Q: What is the target, and where is the site?

A: It is a helix-turn-helix DNA binding protein, possibly a single domain of it. The site is mostly helical, with nonpolar side chains lying among charged ones.

Q: The target sequence is: MSQCAASPNCSKTPSKFKRGMCGAHHRAYLRRARDEGVWRGHVPAGPVQEHLKALADAGVSAQRVSWVTGLSLNTLLQIPERETLWSTTADKILAVRVDGNFREGGRGMIPVLGSRRRLQSLHSRGFTVVHLAERLGMSITATTRILRPDDPRSVDRVESGTARKIDALWRELQLAAPPQGAACTKARRRAAKLGWPDPLAWEENEIDDPRARPRIDPTLLTKGRLEEYKRLRDEGLTKKEIAKRFGLNESTLYDWINRQKKKGNL

The starting binder, a nanobody, is: QVQLVESGGGLVQAGGSLRLSCAASGSNDNIKKMGWYRQAPGKQRELVAAIIFGRFIIYADSVKGRFTLSRDNAKNTVYLQMNSLKPEDTAVYYCNVYTENNYWGQGTQVTVSS

In silico complex, binder last:
């Protein structure tokens, strides 16, 4: 696939995930099909089927496609048998990149739930909306719309690039010392009142799953947190200091340590 | 034409397990979907589990966590491991393969007694 399929005069790099077109021509094709109703609201299913095959070959799950597009699994089940699809359905699927997210540089809106859970968990540790917005390079208003489902202007979807920034920040801050100050105390109290759980309540592979629930027992930590605990212990920190570093109650950390000793991990 | 060979049905007590198998042979290039549907008496045929495009596995809500679909790609064979069976799972189970046409197995009875 050495030449853009849209024109023999186009020298831009094509992709098999874009009907053999470069990014610019593919975006124009999708816009025209949508705006002009050339397909009377429908487009051929073949390109979507080929894209789903490419996503499957890259290891992207059907559940992941359903999450990032908002399409039901039943909708995905019917695609193999379709000759045509609604253009809106096709656009959503074609926007999914092989890494399972709407990639950097691509257009993509994904469900807010994973980003919301991440921000809520950071707020529960005392990171204020102002702090989070600053670190994310976002307005306080935009950050609040993601954080709070009860905001009248709450969003149901976020750009995939925004979601990646939130994930990166969450990974950085989940083990950081809790911030201090009156505003940070208020954030922790608000999160407690609203039932927003600590970052340690979420497994990394579950936080994006709508069916997942936060762990009642936060001692069910990821391997990464076990390794971080061992590192801090080997550096000489006491359990009290480690609990403070993780932003946990000492009893929560103590219970987790005892479970790990019984399992033989410590 | 695609020929389907189903096996593995039977009678089992509630809480028990069964494993269904379906092998596709014949002109089976470009298989787009393989899986299992079921039909209880007086009800419409409903999805149980399917693999689309070789790797996407979709389960009906009623069987998630209890049933596992797997595929041996080299043999074009799909397996349905059914655990924690309930009387509500009693039905005729049909293997389904889609290429350019739908192909259906003859059906195998699964009966789950109380």
């Amino acid at each position: 696939m050495s030449q853009c399929a849209a024109s023999p005069n186009c020298s831009k790099t094509p992709s098999k995930f874009k009907r053999g077109m470069c990014g610019a021509h593919h975006r124009a094709y999708l816009r025209r099909a949508r705006d002009e109703g050339v397909w009377r609201g429908h487009v051929p299913a073949g390109p979507v089927q080929e894209h789903l095959k490419a996503l499957a070959d890259a290891g992207v799950s059907a559940q992941r496609v359903s999450w990032v597009t908002g399409l039901s699994l039943n909708t995905l089940l019917q695609i193999p048998e379709r000759e045509t699809l609604w253009s809106t359905t096709a656009d959503k699927i074609l926007a999914v990149r092989v890494d399972g997210n709407f990639r950097e540089g691509g257009r993509g809106m994904i469900p807010v739930l994973g980003s919301r859970r991440r921000l809520q968990s950071l707020h529960s540790r005392g990171f204020t909306v102002v702090h989070l917005a600053e670190r994310l390079g976002m307005s306080i208003t935009a950050t609040t719309r993601i954080l709070r489902p009860d905001d009248p202007r709450s969003v149901d979807r976020v750009e995939s690039g925004t979601a990646r920034k939130i994930d990166a920040l969450w990974r950085e801050l989940q083990l950081a010392a809790p911030p201090q100050g009156a505003a940070c105390t208020k954030a922790r109290r608000r999160a407690a009142k609203l039932g927003w759980p600590d970052p340690l309540a979420w497994e990394e592979n579950e936080i994006d799953d709508p069916r997942a629930r936060p762990r009642i027992d936060p001692t069910l930590l990821t391997k990464g947190r076990l390794e971080e605990y061992k590192r801090l212990r080997d550096e000489g920190l006491t359990k009290k200091e480690i609990a403070k570093r993780f932003g946990l109650n000492e009893s929560t950390l103590y219970d987790w340590i005892n479970r790990q000793k019984k399992k033989g991990n410590l | 034409q695609v020929q389907l060979v189903e096996s593995g049905g039977g009678l089992v007590q509630a809480g028990g397990s069964l494993r269904l198998s379906c092998a596709a042979s014949g002109s089976n290039d470009n298989i787009k979907k393989m899986g299992w549907y079921r039909q209880a008496p007086g009800k419409q045929r409903e999805l149980v589990a399917a693999i689309i495009f070789g790797r996407f596995i979709i389960y009906a809500d009623s069987v998630k966590g209890r049933f596992t679909l797997s595929r041996d790609n080299a043999k074009n064979t799909v397996y349905l491991q059914m655990n924690s069976l309930k009387p509500e799972d009693t039905a005729v189970y049909y293997c389904n393969v889609y290429t350019e046409n739908n192909y259906w197995g003859q059906g195998t009875q699964v009966t789950v007694s109380s």

How are its mutants judged?

A: Each is compared with the reference, the best design so far. The complexes are modeled and the outcomes predicted from them, so nothing here is measured. Numbering is sequential along each chain, not an antibody scheme.

Q: What does Lys32Leu+Phe53Tyr+Ile58Thr do to the binder?

A: It is expected to reduce affinity sharply. In the reference, CDR1's Lys32 only grazes the target, while in CDR2, Phe53 lies against target Gln49, Leu52, Lys53, Ile79 and Pro80, and Ile58 against target Leu77. The mutant has no reliable pose; new hydroxyls may suit these largely nonpolar contacts poorly.

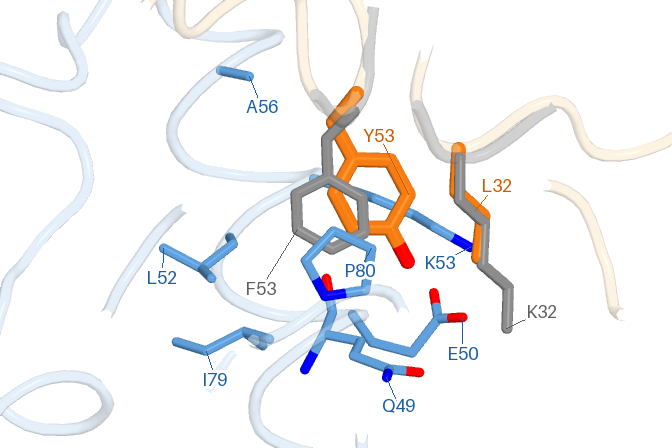
Phe53Tyr and Lys32Leu are overlaid on the reference pose near target Leu52 and Pro80, with old side chains gray, new ones orange and target residues blue. Throughout, dashed lines are the polar contacts of just the one model drawn; the text follows the consensus of the predictions, so the two can differ.

Q: And Lys33His+Arg55Phe+Phe56Tyr?

A: A large reduction in affinity is expected, with no dependable pose. Binder Lys33 normally forms a salt bridge with target Glu81, which mostly neutral histidine would struggle to keep. Arg55 rests on target Ala56, and Phe56 fills a patch including target Leu52, Ala56, Ala62 and Val65. Any of the substitutions could be responsible.

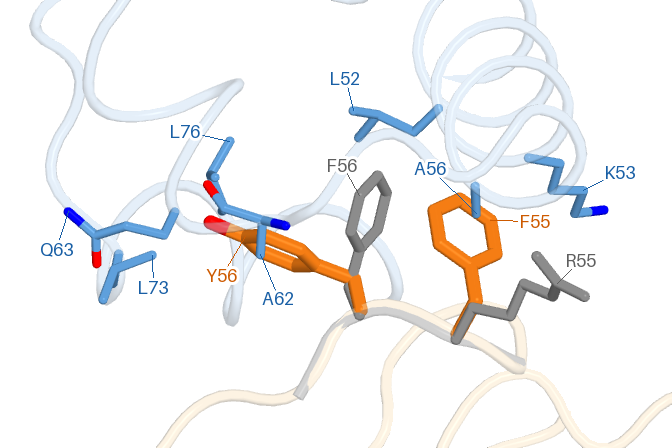
Phe56Tyr and Arg55Phe are overlaid near target Leu52, Ala56 and Ala62.

Q: What about Arg55Leu+Asn102Ile?

A: This pair is expected to reduce affinity. Asn102, in CDR3, hydrogen-bonds to target Glu81, which an isoleucine side chain cannot do, and leucine removes a charge beside target Ala56. The mutant's placement is uncertain.

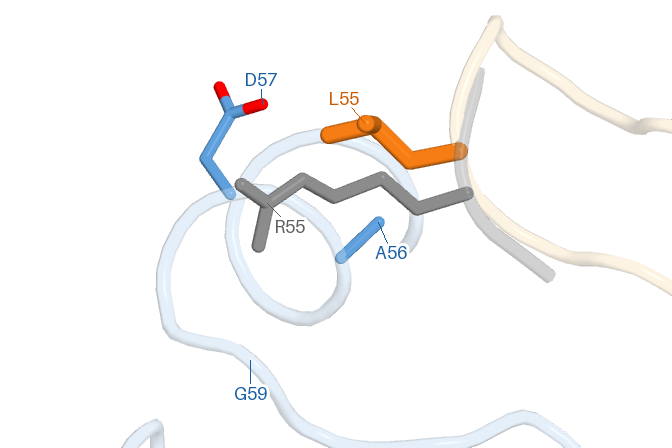
Arg55Leu is shown near target Ala56 and Asp57.

Q: How does Ile52Asp+Phe53Leu+Phe56Ile fare?

A: Expected affinity drops steeply, and no clear pose emerges. Binder Ile52 sits on target Leu77 and Pro80, where burying a carboxylate is probably costly. Both aromatic rings also give way to smaller side chains.

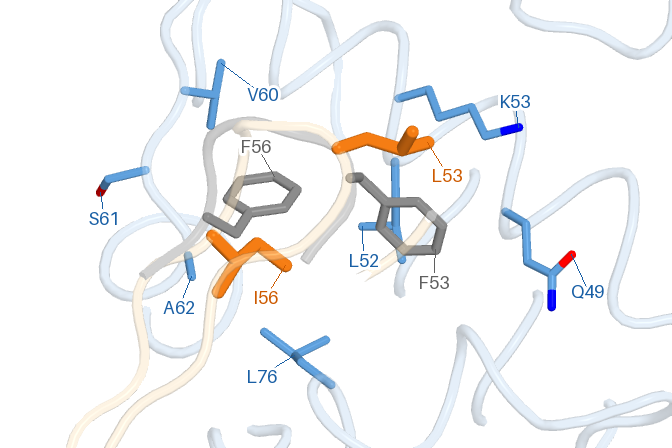
Phe56Ile and Phe53Leu are overlaid near target Leu52, Lys53 and Ala62.

Q: And Phe53Trp+Arg55Asn?

A: These are expected to reduce affinity. Trp53 still touches target Leu52, Lys53 and Pro80 but loses Gln49 and Ile79, suggesting that the larger ring fits less well. Asn55 keeps contact with target Ala56 and adds a hydrogen bond to its backbone, apparently without compensating.

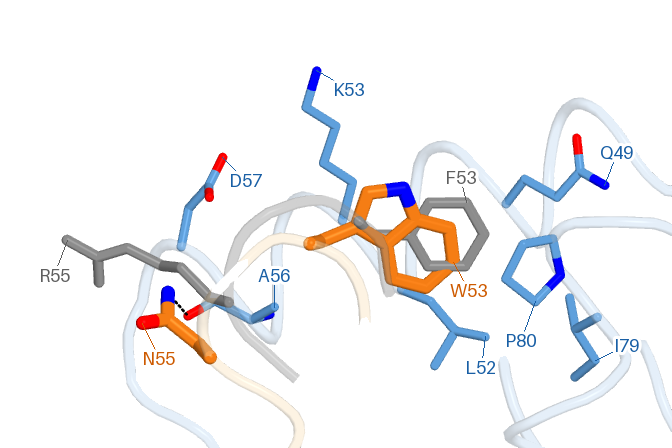
Phe53Trp and Arg55Asn are shown near target Lys53, Ala56 and Pro80.

Q: What comes of Phe53Arg+Ile58Leu?

A: Much reduced affinity is expected, and the binder has no settled position. Arginine replaces a well-packed ring with a positive charge near target Lys53, a plausible clash. Leucine also changes the shape facing target Leu77.

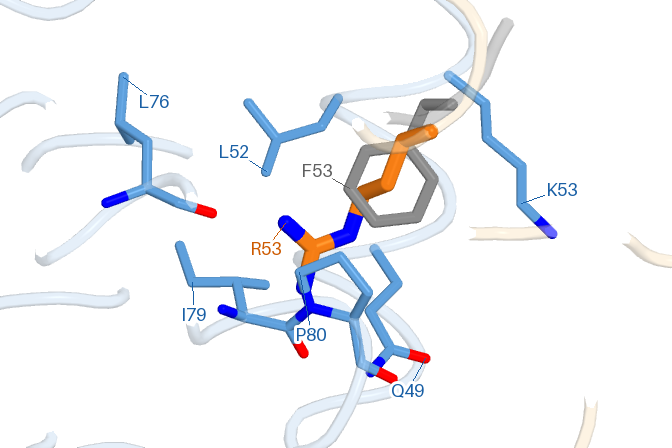
Phe53Arg is overlaid near target Leu52, Lys53 and Ile79.

Q: How about Arg55Leu+Ile58Leu?

A: The expected effect is reduced affinity. The original side chains touch target Ala56 and Leu77, respectively. Leucine could in principle do likewise, but without a trustworthy pose the contacts cannot explain the loss.

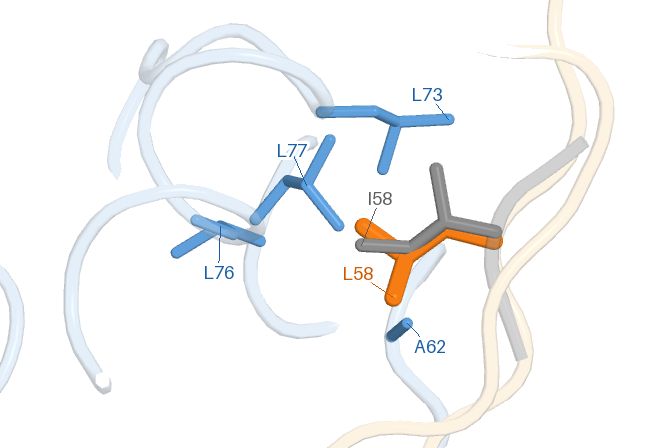
Ile58Leu is shown near target Leu73, Leu76 and Leu77.

Q: What does Phe53Tyr+Phe56Asp+Tyr98Lys do?

A: It is expected to reduce affinity greatly, leaving no convincing pose. Aspartate brings charge to Phe56's nonpolar patch, and Phe53 gains a hydroxyl. CDR3's Tyr98 covers target Pro80 and Glu81; lysine might pair with the glutamate but offers the proline no ring.

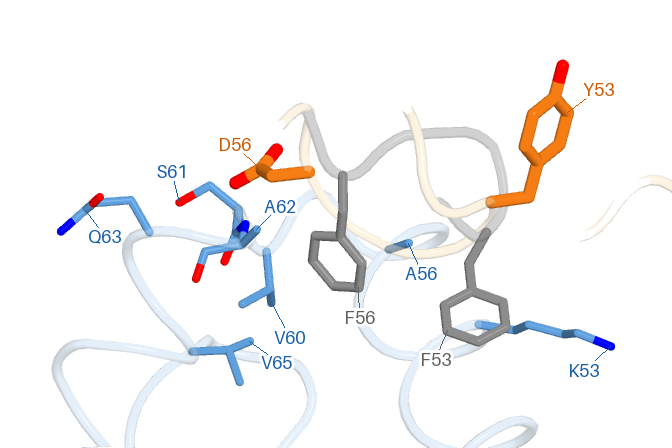
Phe56Asp and Phe53Tyr are overlaid near target Lys53, Ala62 and Val65.

Q: And Phe53Leu+Tyr98Ser+Asn102Tyr?

A: Affinity is expected to fall markedly. The binder gives up both rings touching target Pro80 and the amide bonded to target Glu81. That plausibly weakens this end of the site, though the new pose is unresolved.

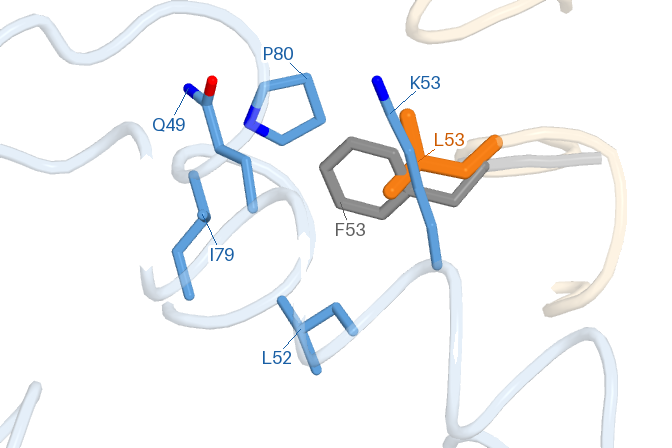
Phe53Leu is overlaid near target Leu52, Ile79 and Pro80.

Q: What about Lys32Trp+Lys33His+Arg55Gln?

A: These are expected to reduce affinity by a wide margin, with no reliable placement. Tryptophan adds bulk near target Gln49 and Pro80, and glutamine removes the charge by target Ala56. Losing the salt bridge to target Glu81 is a likely contributor, but is not isolated.

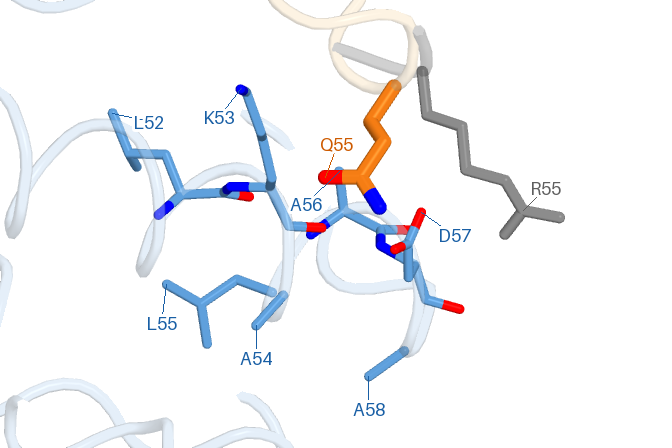
Arg55Gln is overlaid near target Lys53, Ala56 and Asp57.

Q: How does Phe56Pro+Tyr98Arg compare?

A: A major reduction in affinity is expected. Proline cannot fill the space by target Ala62 and Val65 as a phenyl ring does, and may distort CDR2. Arginine removes the ring over target Pro80. The pose is too uncertain to separate these possibilities.

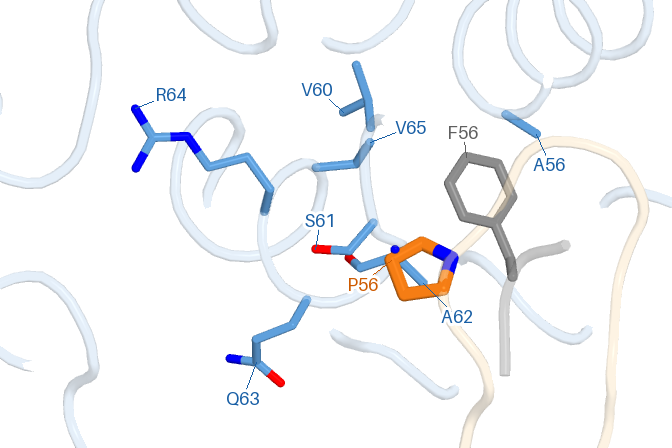
Phe56Pro is overlaid near target Ala56, Ala62 and Val65.

Q: And Phe56Arg+Tyr98Trp+Asn102Tyr?

A: Expected affinity is far lower, and no firm pose results. Arginine puts charge into Phe56's nonpolar patch, while larger rings at binder positions 98 and 102 may crowd target Glu81.

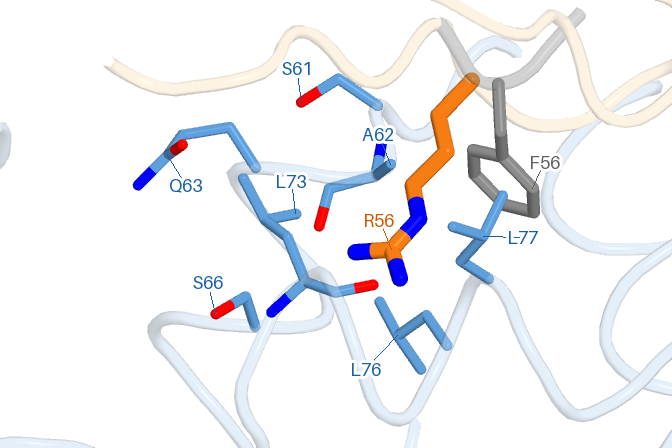
Phe56Arg is overlaid near target Ala62, Leu73 and Leu76.

Q: What comes of Ile52Leu+Gly54Glu+Asn101Ala?

A: This mutant is expected to enhance affinity and becomes the reference. Binder Leu52 keeps isoleucine's contacts with target Leu77 and Pro80, while positions 54 and 101 make no lasting contact before or after. Phe56 gains target Leu76 and leaves Leu55 and Ser61. Arg55 moves from target Ala56 to Lys53, despite their like charges. CDR2 may be seated better, but no single substitution can be credited.

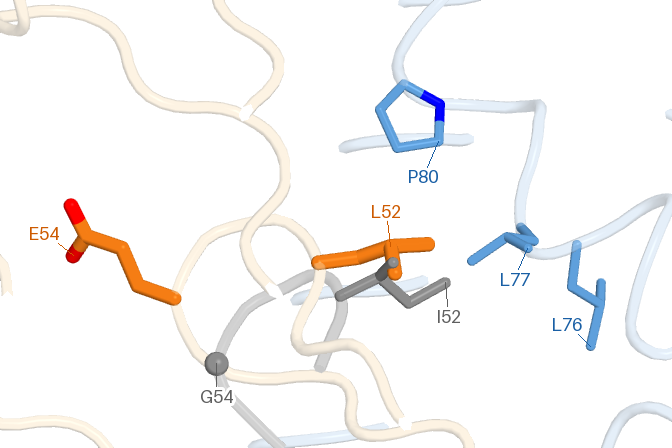
Ile52Leu and Gly54Glu are shown with target Leu76, Leu77 and Pro80.

Q: What about Arg55Phe+Phe56Asn+Ile58Leu?

A: It is expected to reduce affinity severely, with no credible pose. In this reference, Arg55 forms a salt bridge with target Asp57, which phenylalanine cannot keep. Small, polar asparagine replaces Phe56's ring, and leucine reshapes Ile58's fit against target Ala62, Leu73, Leu76 and Leu77.

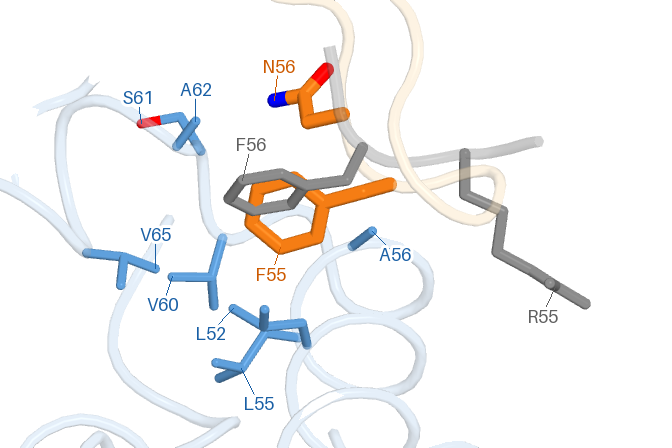
Phe56Asn and Arg55Phe are shown near target Leu52, Ala56 and Val65.

Q: And Lys33Arg+Thr99Ala?

A: Enhanced affinity is expected, so this becomes the reference. Like lysine, Arg33 touches target Pro80 and forms the salt bridge with Glu81. It also packs against target Leu77 and Glu81 and hydrogen-bonds to the Leu77 backbone, probably because its guanidinium group can engage several partners. Elsewhere, binder Lys32 settles on target Pro80, and framework Asp61 hydrogen-bonds to target Gln63. Position 99 makes no persistent contact either way, though it could act indirectly.

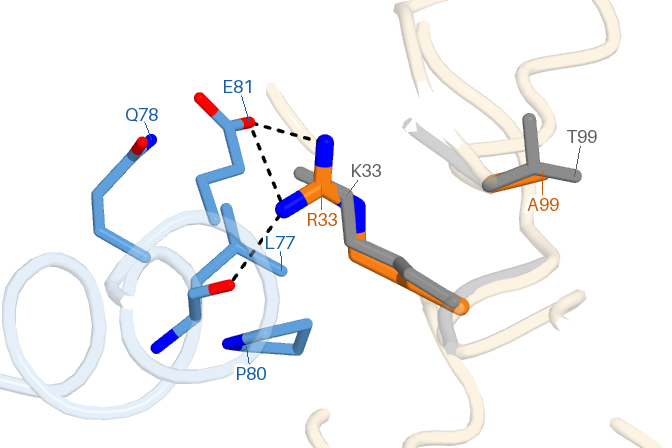
Lys33Arg and Thr99Ala are shown with target Leu77, Pro80 and Glu81, the old binder overlaid on the new pose.

Q: How does Ala50Thr+Phe53Leu fare?

A: The pair is expected to reduce affinity strongly. Binder Thr50, like alanine, only brushes target Leu77. Leu53 gains target Leu52 but loses Ile79. Arg33 loses its packing on target Leu77 and Pro80, and framework Leu47 also leaves Leu77. New contacts from Arg55 and Phe56 apparently do not offset this loosening, which either substitution could cause.

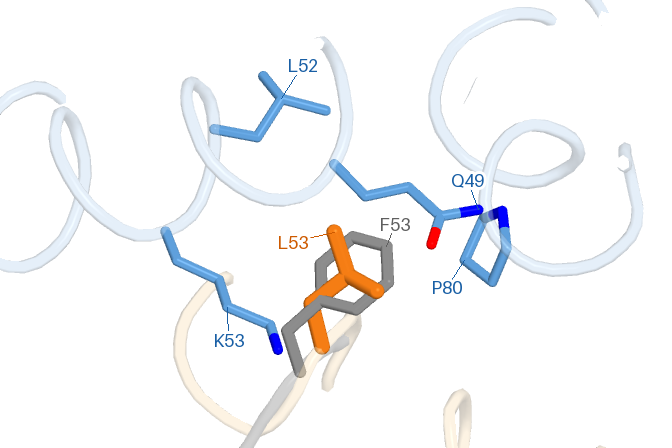
Phe53Leu is shown near target Gln49, Leu52 and Pro80, the old binder overlaid on the new pose.

Q: Which design is best overall?

A: The one carrying Lys33Arg+Ile52Leu+Gly54Glu+Thr99Ala+Asn101Ala. It is expected to enhance affinity greatly over the start, though its modeled interface is only moderately confident.

Its sequence is: QVQLVESGGGLVQAGGSLRLSCAASGSNDNIKRMGWYRQAPGKQRELVAAILFERFIIYADSVKGRFTLSRDNAKNTVYLQMNSLKPEDTAVYYCNVYAEANYWGQGTQVTVSS

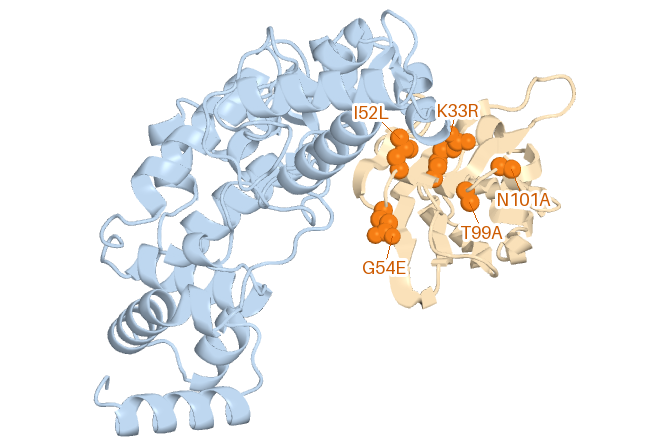
The whole final complex shows the target in pale blue, the binder in pale orange and the changed side chains as orange spheres.

Q: What does this target want from a binder?

A: The predictions favor a nonpolar CDR2 core: Phe53 against target Ile79 and Pro80, Phe56 against target Leu52, Ala62, Val65 and Leu76, and binder Leu52 and Ile58 around target Leu77. At target Glu81, they favor Arg33's salt bridge, Asn102's hydrogen bond and Tyr98's ring. Binder Arg55 supplies a positive partner for target Asp57.

They argue against putting charge into that core, resizing its rings or removing Glu81's partners. Every mutant altering binder Phe53 or Phe56 is expected to reduce affinity, but substitutions always come in combination, so each position's preference remains an inference.